Student: The target is an archaeal Holliday junction resolvase, and the site mixes greasy side chains with charges and exposed backbone. How does a 64-residue helical minibinder cover the greasy parts without stranding polar groups away from water?

The target sequence: MFGNYSKGSRAERELINYFSEKGFSVIRAAGSGGNSLSPDMLAFRNTRQYAFECKAHDRGSLQIEKEQFLGLKKWEENTGITTFIAWRVSREGWFFLFPSYFKENECSFSISLGDAKKLGKRKEELL

The starting binder: MKLTKEDLAKIEDKEFLATYLILKRFFKAIPKDDNSPEQKEQARRELNRAIAEFEARAKKMIAQ

Computed backbone of the complex, before any changes:
């Protein structure tokens, strides 16, 4: 985890390590920082294909700017690669959320922590 | 089913083109990742499948 990854986040490194240990090939996006369509990483294992947009946010809701959110939906539509918003909450762990779980607001898409707990997948469910 | 630069210039759907280029960037990133040779080959297989599907769709767009 060097160069580009050192600024991105402990959270992304946590996911990389977890899925790599479980046999996935994990590939981080290179050089596409401001691109609203680009997920942070892809993870592949024979029957499993995922894209993750990682968010580390210790609040009772997660908000994603509308352009970025719609870009991720378009990415999933275009590629057919299952795309999750992966939300890390301190002491709660990771919630993997389909974009369809988010509520549209005027300038963002959002989900509450309560809904994330009710609807979200935990990392073990993606294996 | 490879696309030339001339082919890419004919694609009107900017978001489709952006997605294709992102897939190609992920593919180019595979050698740089800290994955095993087996994992790298797995990633190449999966990304090549997605890229080939995009190239087929792109050719249909151009042929219209």
């Amino acid at each position: 985890m060097f160069g580009n990854y050192s600024k991105g986040s402990r959270a992304e490194r946590e996911l990389i390590n977890y899925f790599s240990e479980k046999g996935f090939s994990v590939i981080r996006a290179a050089g596409s920082g401001g691109n609203s369509l680009s997920p942070d990483m892809l993870a592949f294992r024979n029957t499993r294909q995922y894209a993750f947009e990682c968010k580390a946010h210790d609040r009772g809701s997660l908000q994603i700017e509308k352009e970025q959110f719609l870009g991720l939906k378009k990415w999933e539509e275009n590629t057919g690669i299952t795309t999750f918003i992966a939300w890390r909450v301190s002491r709660e762990g990771w919630f993997f959320l389909f974009p369809s779980y988010f509520k549209e607001n005027e300038c963002s898409f959002s989900i509450s922590l309560g809904d994330a707990k009710k609807l979200g997948k935990r990392k073990e469910e993606l294996l | 089913m490879k696309l030339t630069k001339e082919d890419l210039a004919k694609i009107e759907d900017k978001e489709f083109l952006a997605t294709y280029l992102i897939l190609k960037r992920f593919f180019k990133a595979i050698p740089k990742d800290d994955n095993s040779p087996e994992q790298k080959e797995q990633a190449r297989r999966e990304l090549n499948r997605a890229i080939a599907e995009f190239e087929a769709r792109a050719k249909k767009m151009i042929a219209q």

Tutor: Each round tests that balance by editing the parent sequence, the best binder so far. All structures, gains, losses and ties here are computed estimates, not measurements.

Student: What consequence does Phe26Lys have for binding?

Tutor: Predicted binding becomes far weaker. In the binder's second helix, Phe26 nestles against target Ile27, Arg28, Ala29, Pro39, Met41 and Leu42. The lysine variant has no reliable placement, plausibly because a charged tip suits this largely nonpolar patch poorly.

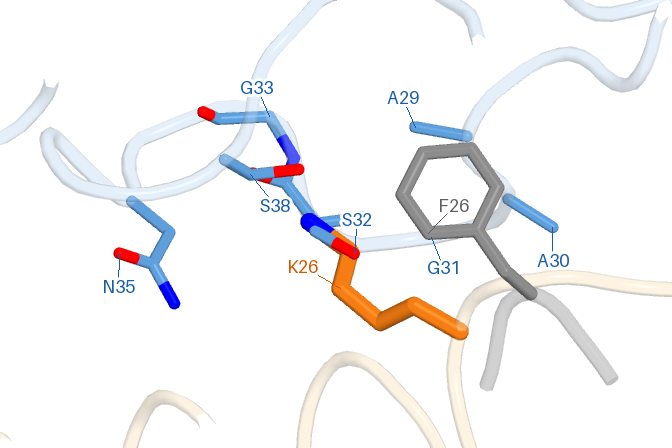
Phe26Lys overlaid on the parent's pose near target Ala29 and Ser38, with the old side chain gray, the new orange and target residues blue. Each close-up shows one of several predicted models, with close polar atoms joined by dashes; the text follows the consensus of the predictions, so the two can differ.

Student: Does Gln39Tyr/Gln42Ser weaken or strengthen the grip?

Tutor: It weakens the modelled grip. Both glutamines sit in the binder's third helix. Gln39 hydrogen-bonds to the target's Phe24 backbone, and Gln42 to target Ser25 and the backbone of Phe44 and Asn46. Bulky tyrosine and short serine may miss those partners, though the new pose is uncertain.

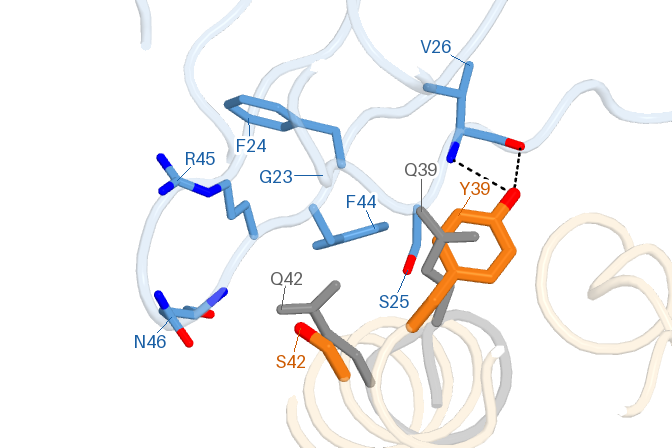
Gln39Tyr/Gln42Ser beside target Phe24, Ser25, Phe44 and Asn46.

Student: Does binding rise after Ile22Lys/Phe54Leu?

Tutor: Yes, predicted binding rises sharply, and this becomes the parent sequence. In the second helix, Ile22 touches target Leu37, Ser38 and Trp75, whereas lysine lies against Ala29 and Trp75. In the third, Phe54 covers target Asn78 and Thr79, while leucine only grazes Asn78. Lysine's long stem and polar tip may suit this mixed surface, but neither edit can take sole credit.

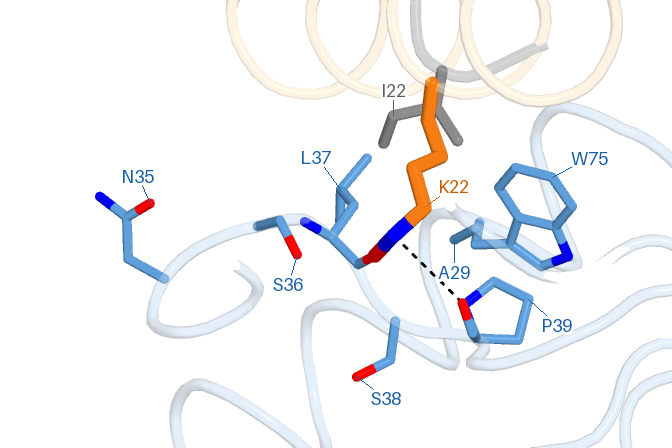
Ile22Lys among target Ala29, Leu37, Ser38 and Trp75.

Student: Does Phe26Met/Asn35His weaken the interaction?

Tutor: Yes, it greatly weakens the computed interaction. Methionine keeps target Ile27, Ala29 and Leu42 but loses Arg28, Asp40, Met41 and Trp75, and binder Leu23 leaves target Thr79. In the binder's loop, His35 preserves asparagine's contacts with target Ser25 and Val26. That suggests, without proving, that the missing ring is the problem.

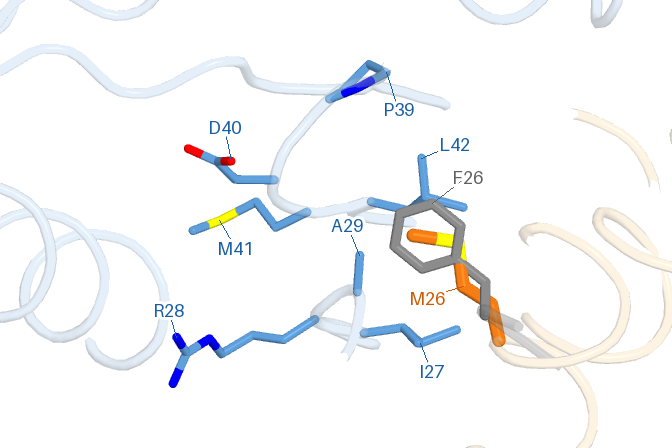
Phe26Met with target Ile27, Ala29 and Leu42.

Student: What does Lys22Thr/Phe26Ala do to binding?

Tutor: Binding is predicted to become much weaker. Both original side chains rest on target Ala29 and Trp75, so shortening them together probably leaves that surface uncovered. No dependable pose emerges to confirm this.

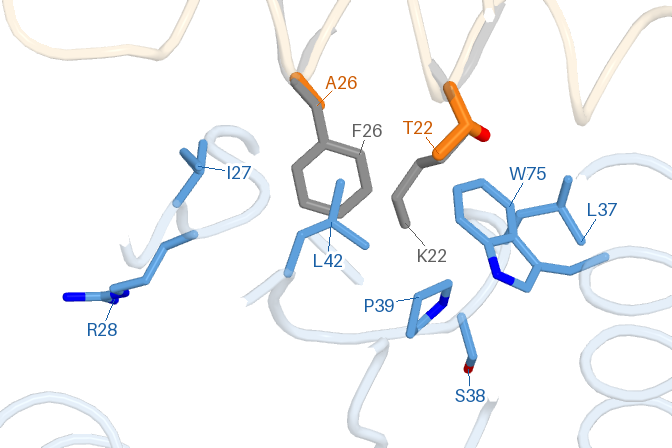
Lys22Thr/Phe26Ala superimposed on the parent's pose, near target Ile27, Leu42 and Trp75.

Student: Is the grip weaker or stronger with Glu15Trp/Leu23Asp?

Tutor: Far weaker, by prediction. Along the second helix, Glu15 meets target Lys74, and Leu23 meets target Trp75 and Thr79. The variant cannot be placed with confidence. Removing an acid beside lysine could hurt, as could pushing a carboxylate into leucine's nonpolar seat.

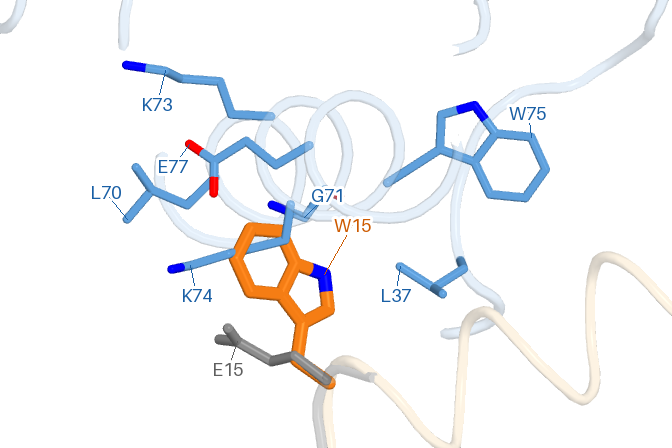
Glu15Trp laid onto the parent's pose beside target Lys74 and Trp75.

Student: Does binding go up with Leu23Arg alone?

Tutor: No, computed binding falls steeply. No convincing bound arrangement appears, and arginine is probably too long and too charged for leucine's place against target Trp75 and Thr79.

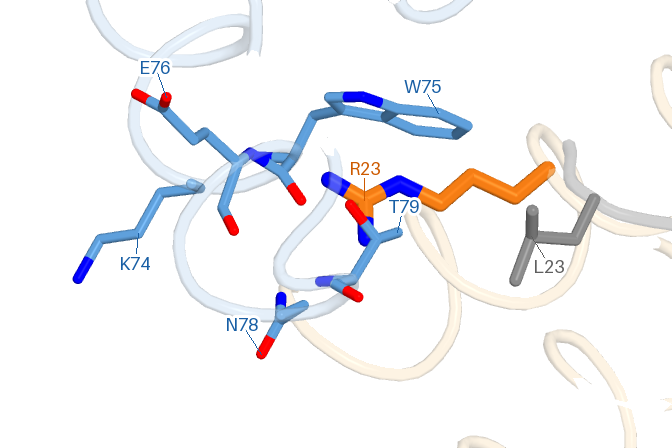
Leu23Arg overlaid on the parent's pose near target Trp75 and Thr79.

Student: Does Arg25Asp/Arg57Thr loosen the interaction?

Tutor: Yes, the modelled interaction weakens. Arg25, in the second helix, skims target Ala30 and Gly31, while Arg57, in the third, hydrogen-bonds to the side chain and backbone of target Asn78. Neither replacement keeps a lasting contact, presumably for lack of reach.

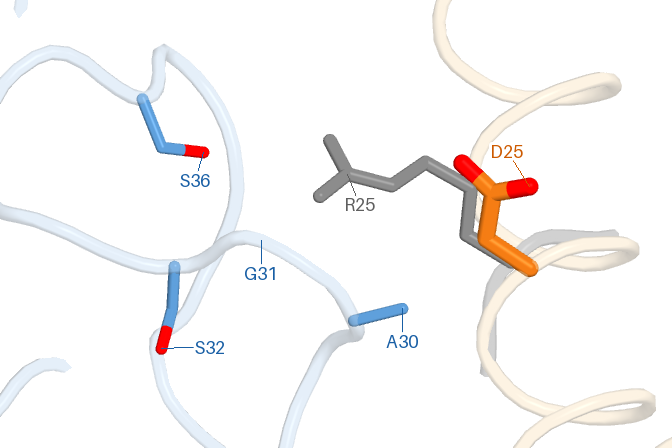
Arg25Asp near target Ala30 and Gly31.

Student: What follows for binding from Glu46His/Ala50Ile?

Tutor: Predicted binding becomes stronger, so both third-helix edits join the parent sequence. Glu46 rests on target Phe44; histidine also reaches target Thr47 and Gln49, hydrogen-bonding to Gln49 and the Asn46 backbone. Isoleucine touches target Ile81, where alanine has no steady partner. Elsewhere, binder Lys22 gains a salt bridge to target Asp40. Polar pairing and a filled gap may both contribute.

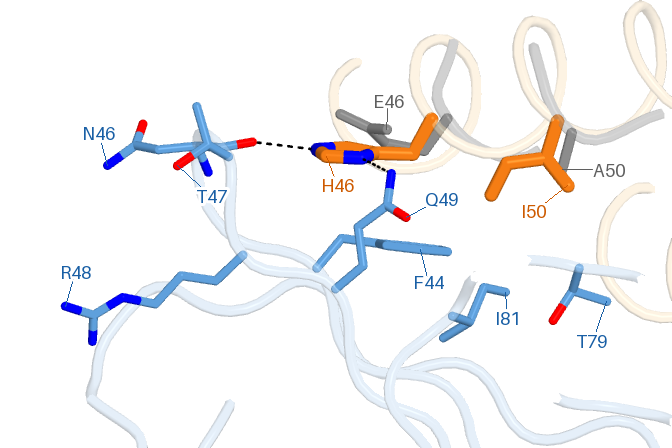
Glu46His/Ala50Ile with target Phe44, Asn46, Gln49 and Ile81.

Student: Does Phe26His/Gln39Gly strengthen the grip or weaken it?

Tutor: It weakens the expected grip severely. Histidine offers a smaller, more polar ring to target Ile27 and Leu42, while glycine removes the amide that bonds to target Phe24 and may loosen the helix. Without a trustworthy pose, either explanation remains possible.

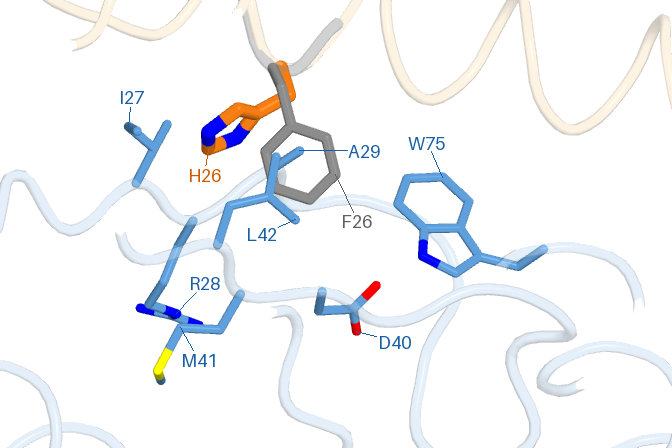
Phe26His superimposed on the parent's pose among target Ile27, Leu42 and Trp75.

Student: Does binding rise after Gln39Glu/Arg49His?

Tutor: No, it is predicted to fall. Glu39 merely brushes target Gly23, Phe24 and Ser25, and glutamine's hydrogen bonds vanish. Also in the third helix, His49 loses arginine's faint contact with target Gln49. I suspect the glutamate, which cannot donate a hydrogen bond to a backbone carbonyl, but the edits are not separated.

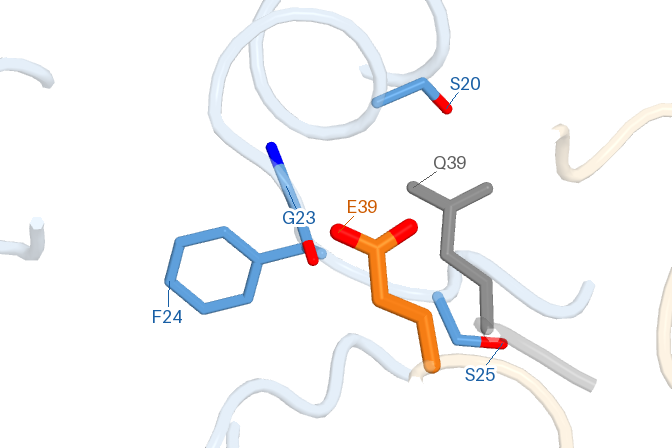
Gln39Glu beside target Gly23, Phe24 and Ser25.

Student: Does Leu23Phe weaken the interaction?

Tutor: Yes, the computed interaction weakens greatly. The ring keeps target Trp75 and Thr79 and adds Leu42 and Ile81. However, binder Lys22 and Phe26 both lose target Trp75, and binder Thr19 loses target Asn78. The extra bulk seems to win contacts at its neighbours' expense, so size apparently matters here as well as greasiness.

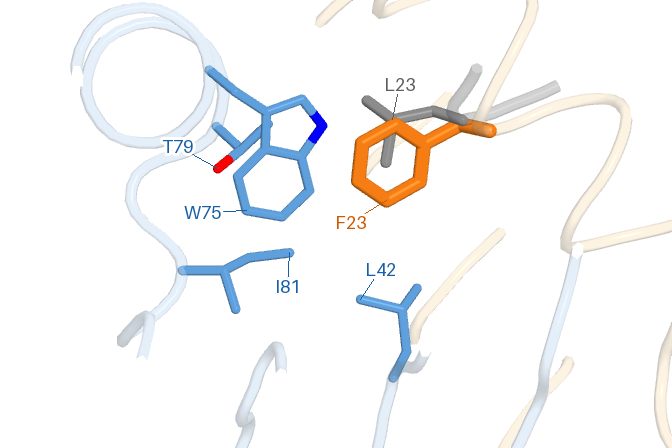
Leu23Phe among target Leu42, Trp75, Thr79 and Ile81.

Student: What consequence does Asp33Ser have?

Tutor: Modelled binding becomes stronger, and the edit enters the parent sequence. Either residue at this loop position only grazes target Val26 and Ile27, so the contacts do not explain the gain.

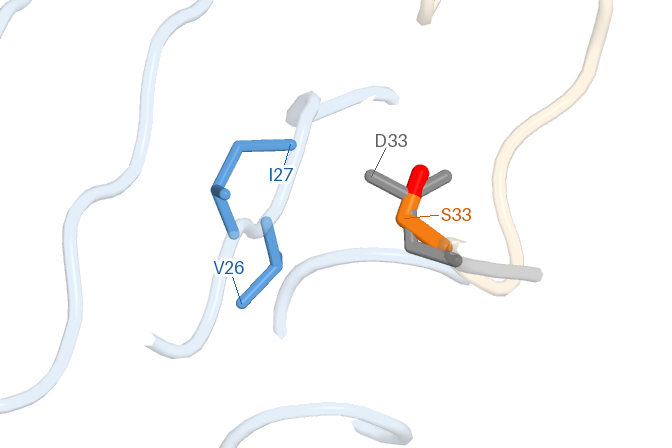
Asp33Ser near target Val26 and Ile27.

Student: Does Phe16His loosen or tighten the grip?

Tutor: Neither; the predicted grip is essentially unchanged, and the parent sequence stays. Both rings make only glancing contact from the second helix to target Asn78, which may be why the swap matters little.

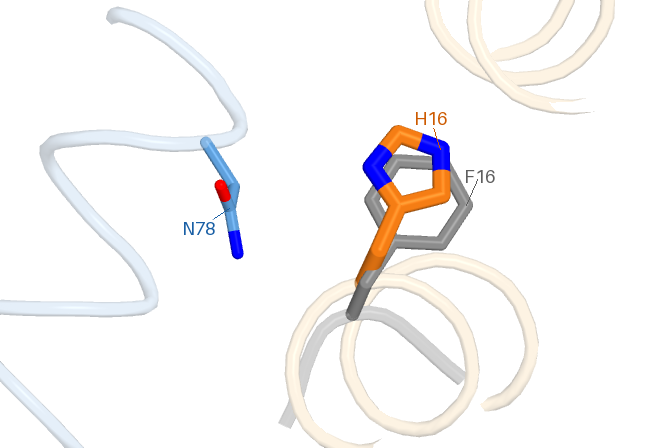
Phe16His beside target Asn78.

Student: Does binding increase with Phe26Tyr?

Tutor: No, computed binding stays about flat, so phenylalanine remains. Tyrosine keeps target Ile27, Arg28, Ala29, Leu42 and Trp75, but not Asp40 or Met41. It gains a hydrogen bond to the target's Pro39 backbone as binder Lys22 loses its own, which looks like an even trade around a preserved ring.

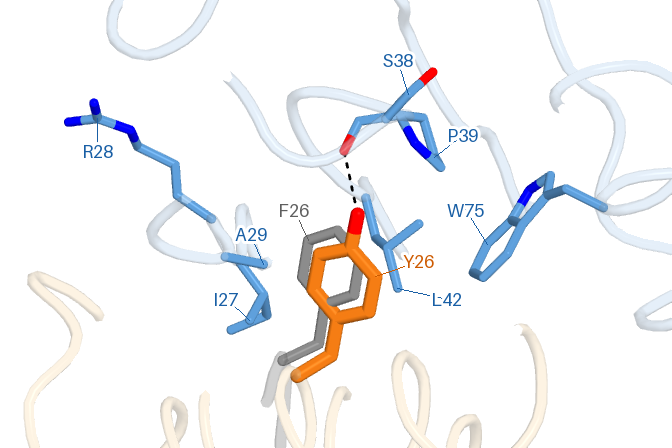
Phe26Tyr with target Ile27, Pro39, Leu42 and Trp75.

Student: Does Phe26Ala by itself weaken the interaction?

Tutor: Yes, it weakens the predicted interaction. Alanine scarcely reaches target Ile27 and Leu42. Hydrogen bonds also disappear from binder Arg25 to target Ala30 and from binder Gln42 to target Ser25, suggesting that the ring helps seat both helices.

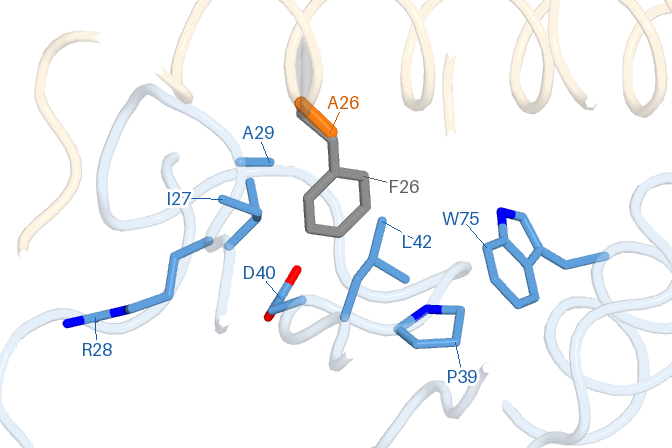
Phe26Ala near target Ile27, Ala29 and Leu42.

Student: How does Gln42Phe/Ala43Glu affect binding?

Tutor: Binding becomes weaker in the prediction. Phe42 leans on target Phe44 but forfeits glutamine's hydrogen bonds. Next door, Glu43 keeps alanine's contact with target Ile27 and bonds to Ser25, yet binder Gln39 loses its bonds to target Phe24 and Ser25, and binder His46 its bond to target Asn46. The new contacts apparently cannot replace that network.

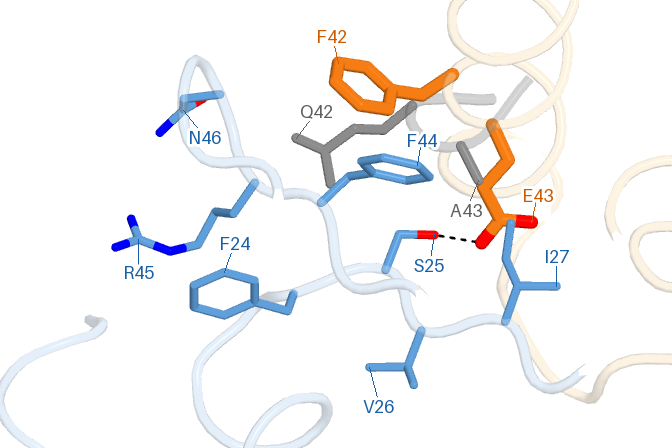
Gln42Phe/Ala43Glu beside target Ser25, Ile27, Phe44 and Asn46.

Student: Which design ranks highest overall?

Tutor: The one carrying Ile22Lys/Asp33Ser/Glu46His/Ala50Ile/Phe54Leu, predicted to bind far better than the start.

Its sequence: MKLTKEDLAKIEDKEFLATYLKLKRFFKAIPKSDNSPEQKEQARRHLNRIIAELEARAKKMIAQ

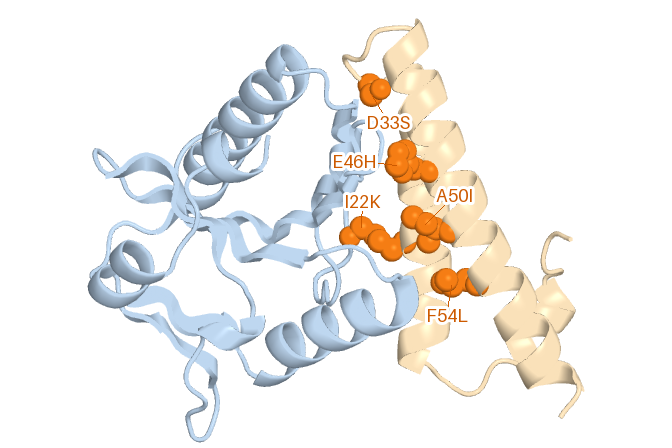
The final complex, with the target pale blue, the binder pale orange and side chains differing from the start as orange spheres.

Student: So what does this target want from a binder?

Tutor: The predictions favor a closely fitted nonpolar centre. That means phenylalanine or tyrosine at binder position 26, over target Ile27, Ala29, Leu42 and Trp75, and leucine at 23, against target Trp75 and Thr79.

Around it, they favor polar side chains that reach the target's backbone: glutamines at 39 and 42, histidine at 46 and arginines at 25 and 57. Binder Lys22 pairs with target Asp40, and binder Ile50 covers target Ile81. These preferences come from paired edits, so each is less certain. Serine at 33 helps on its own, for unclear reasons.

They argue against charge at 23 or 26, extra bulk at 23, shrinking 26, and trading away the glutamines' hydrogen bonds. An added contact seems worthwhile only when the main ones around it survive.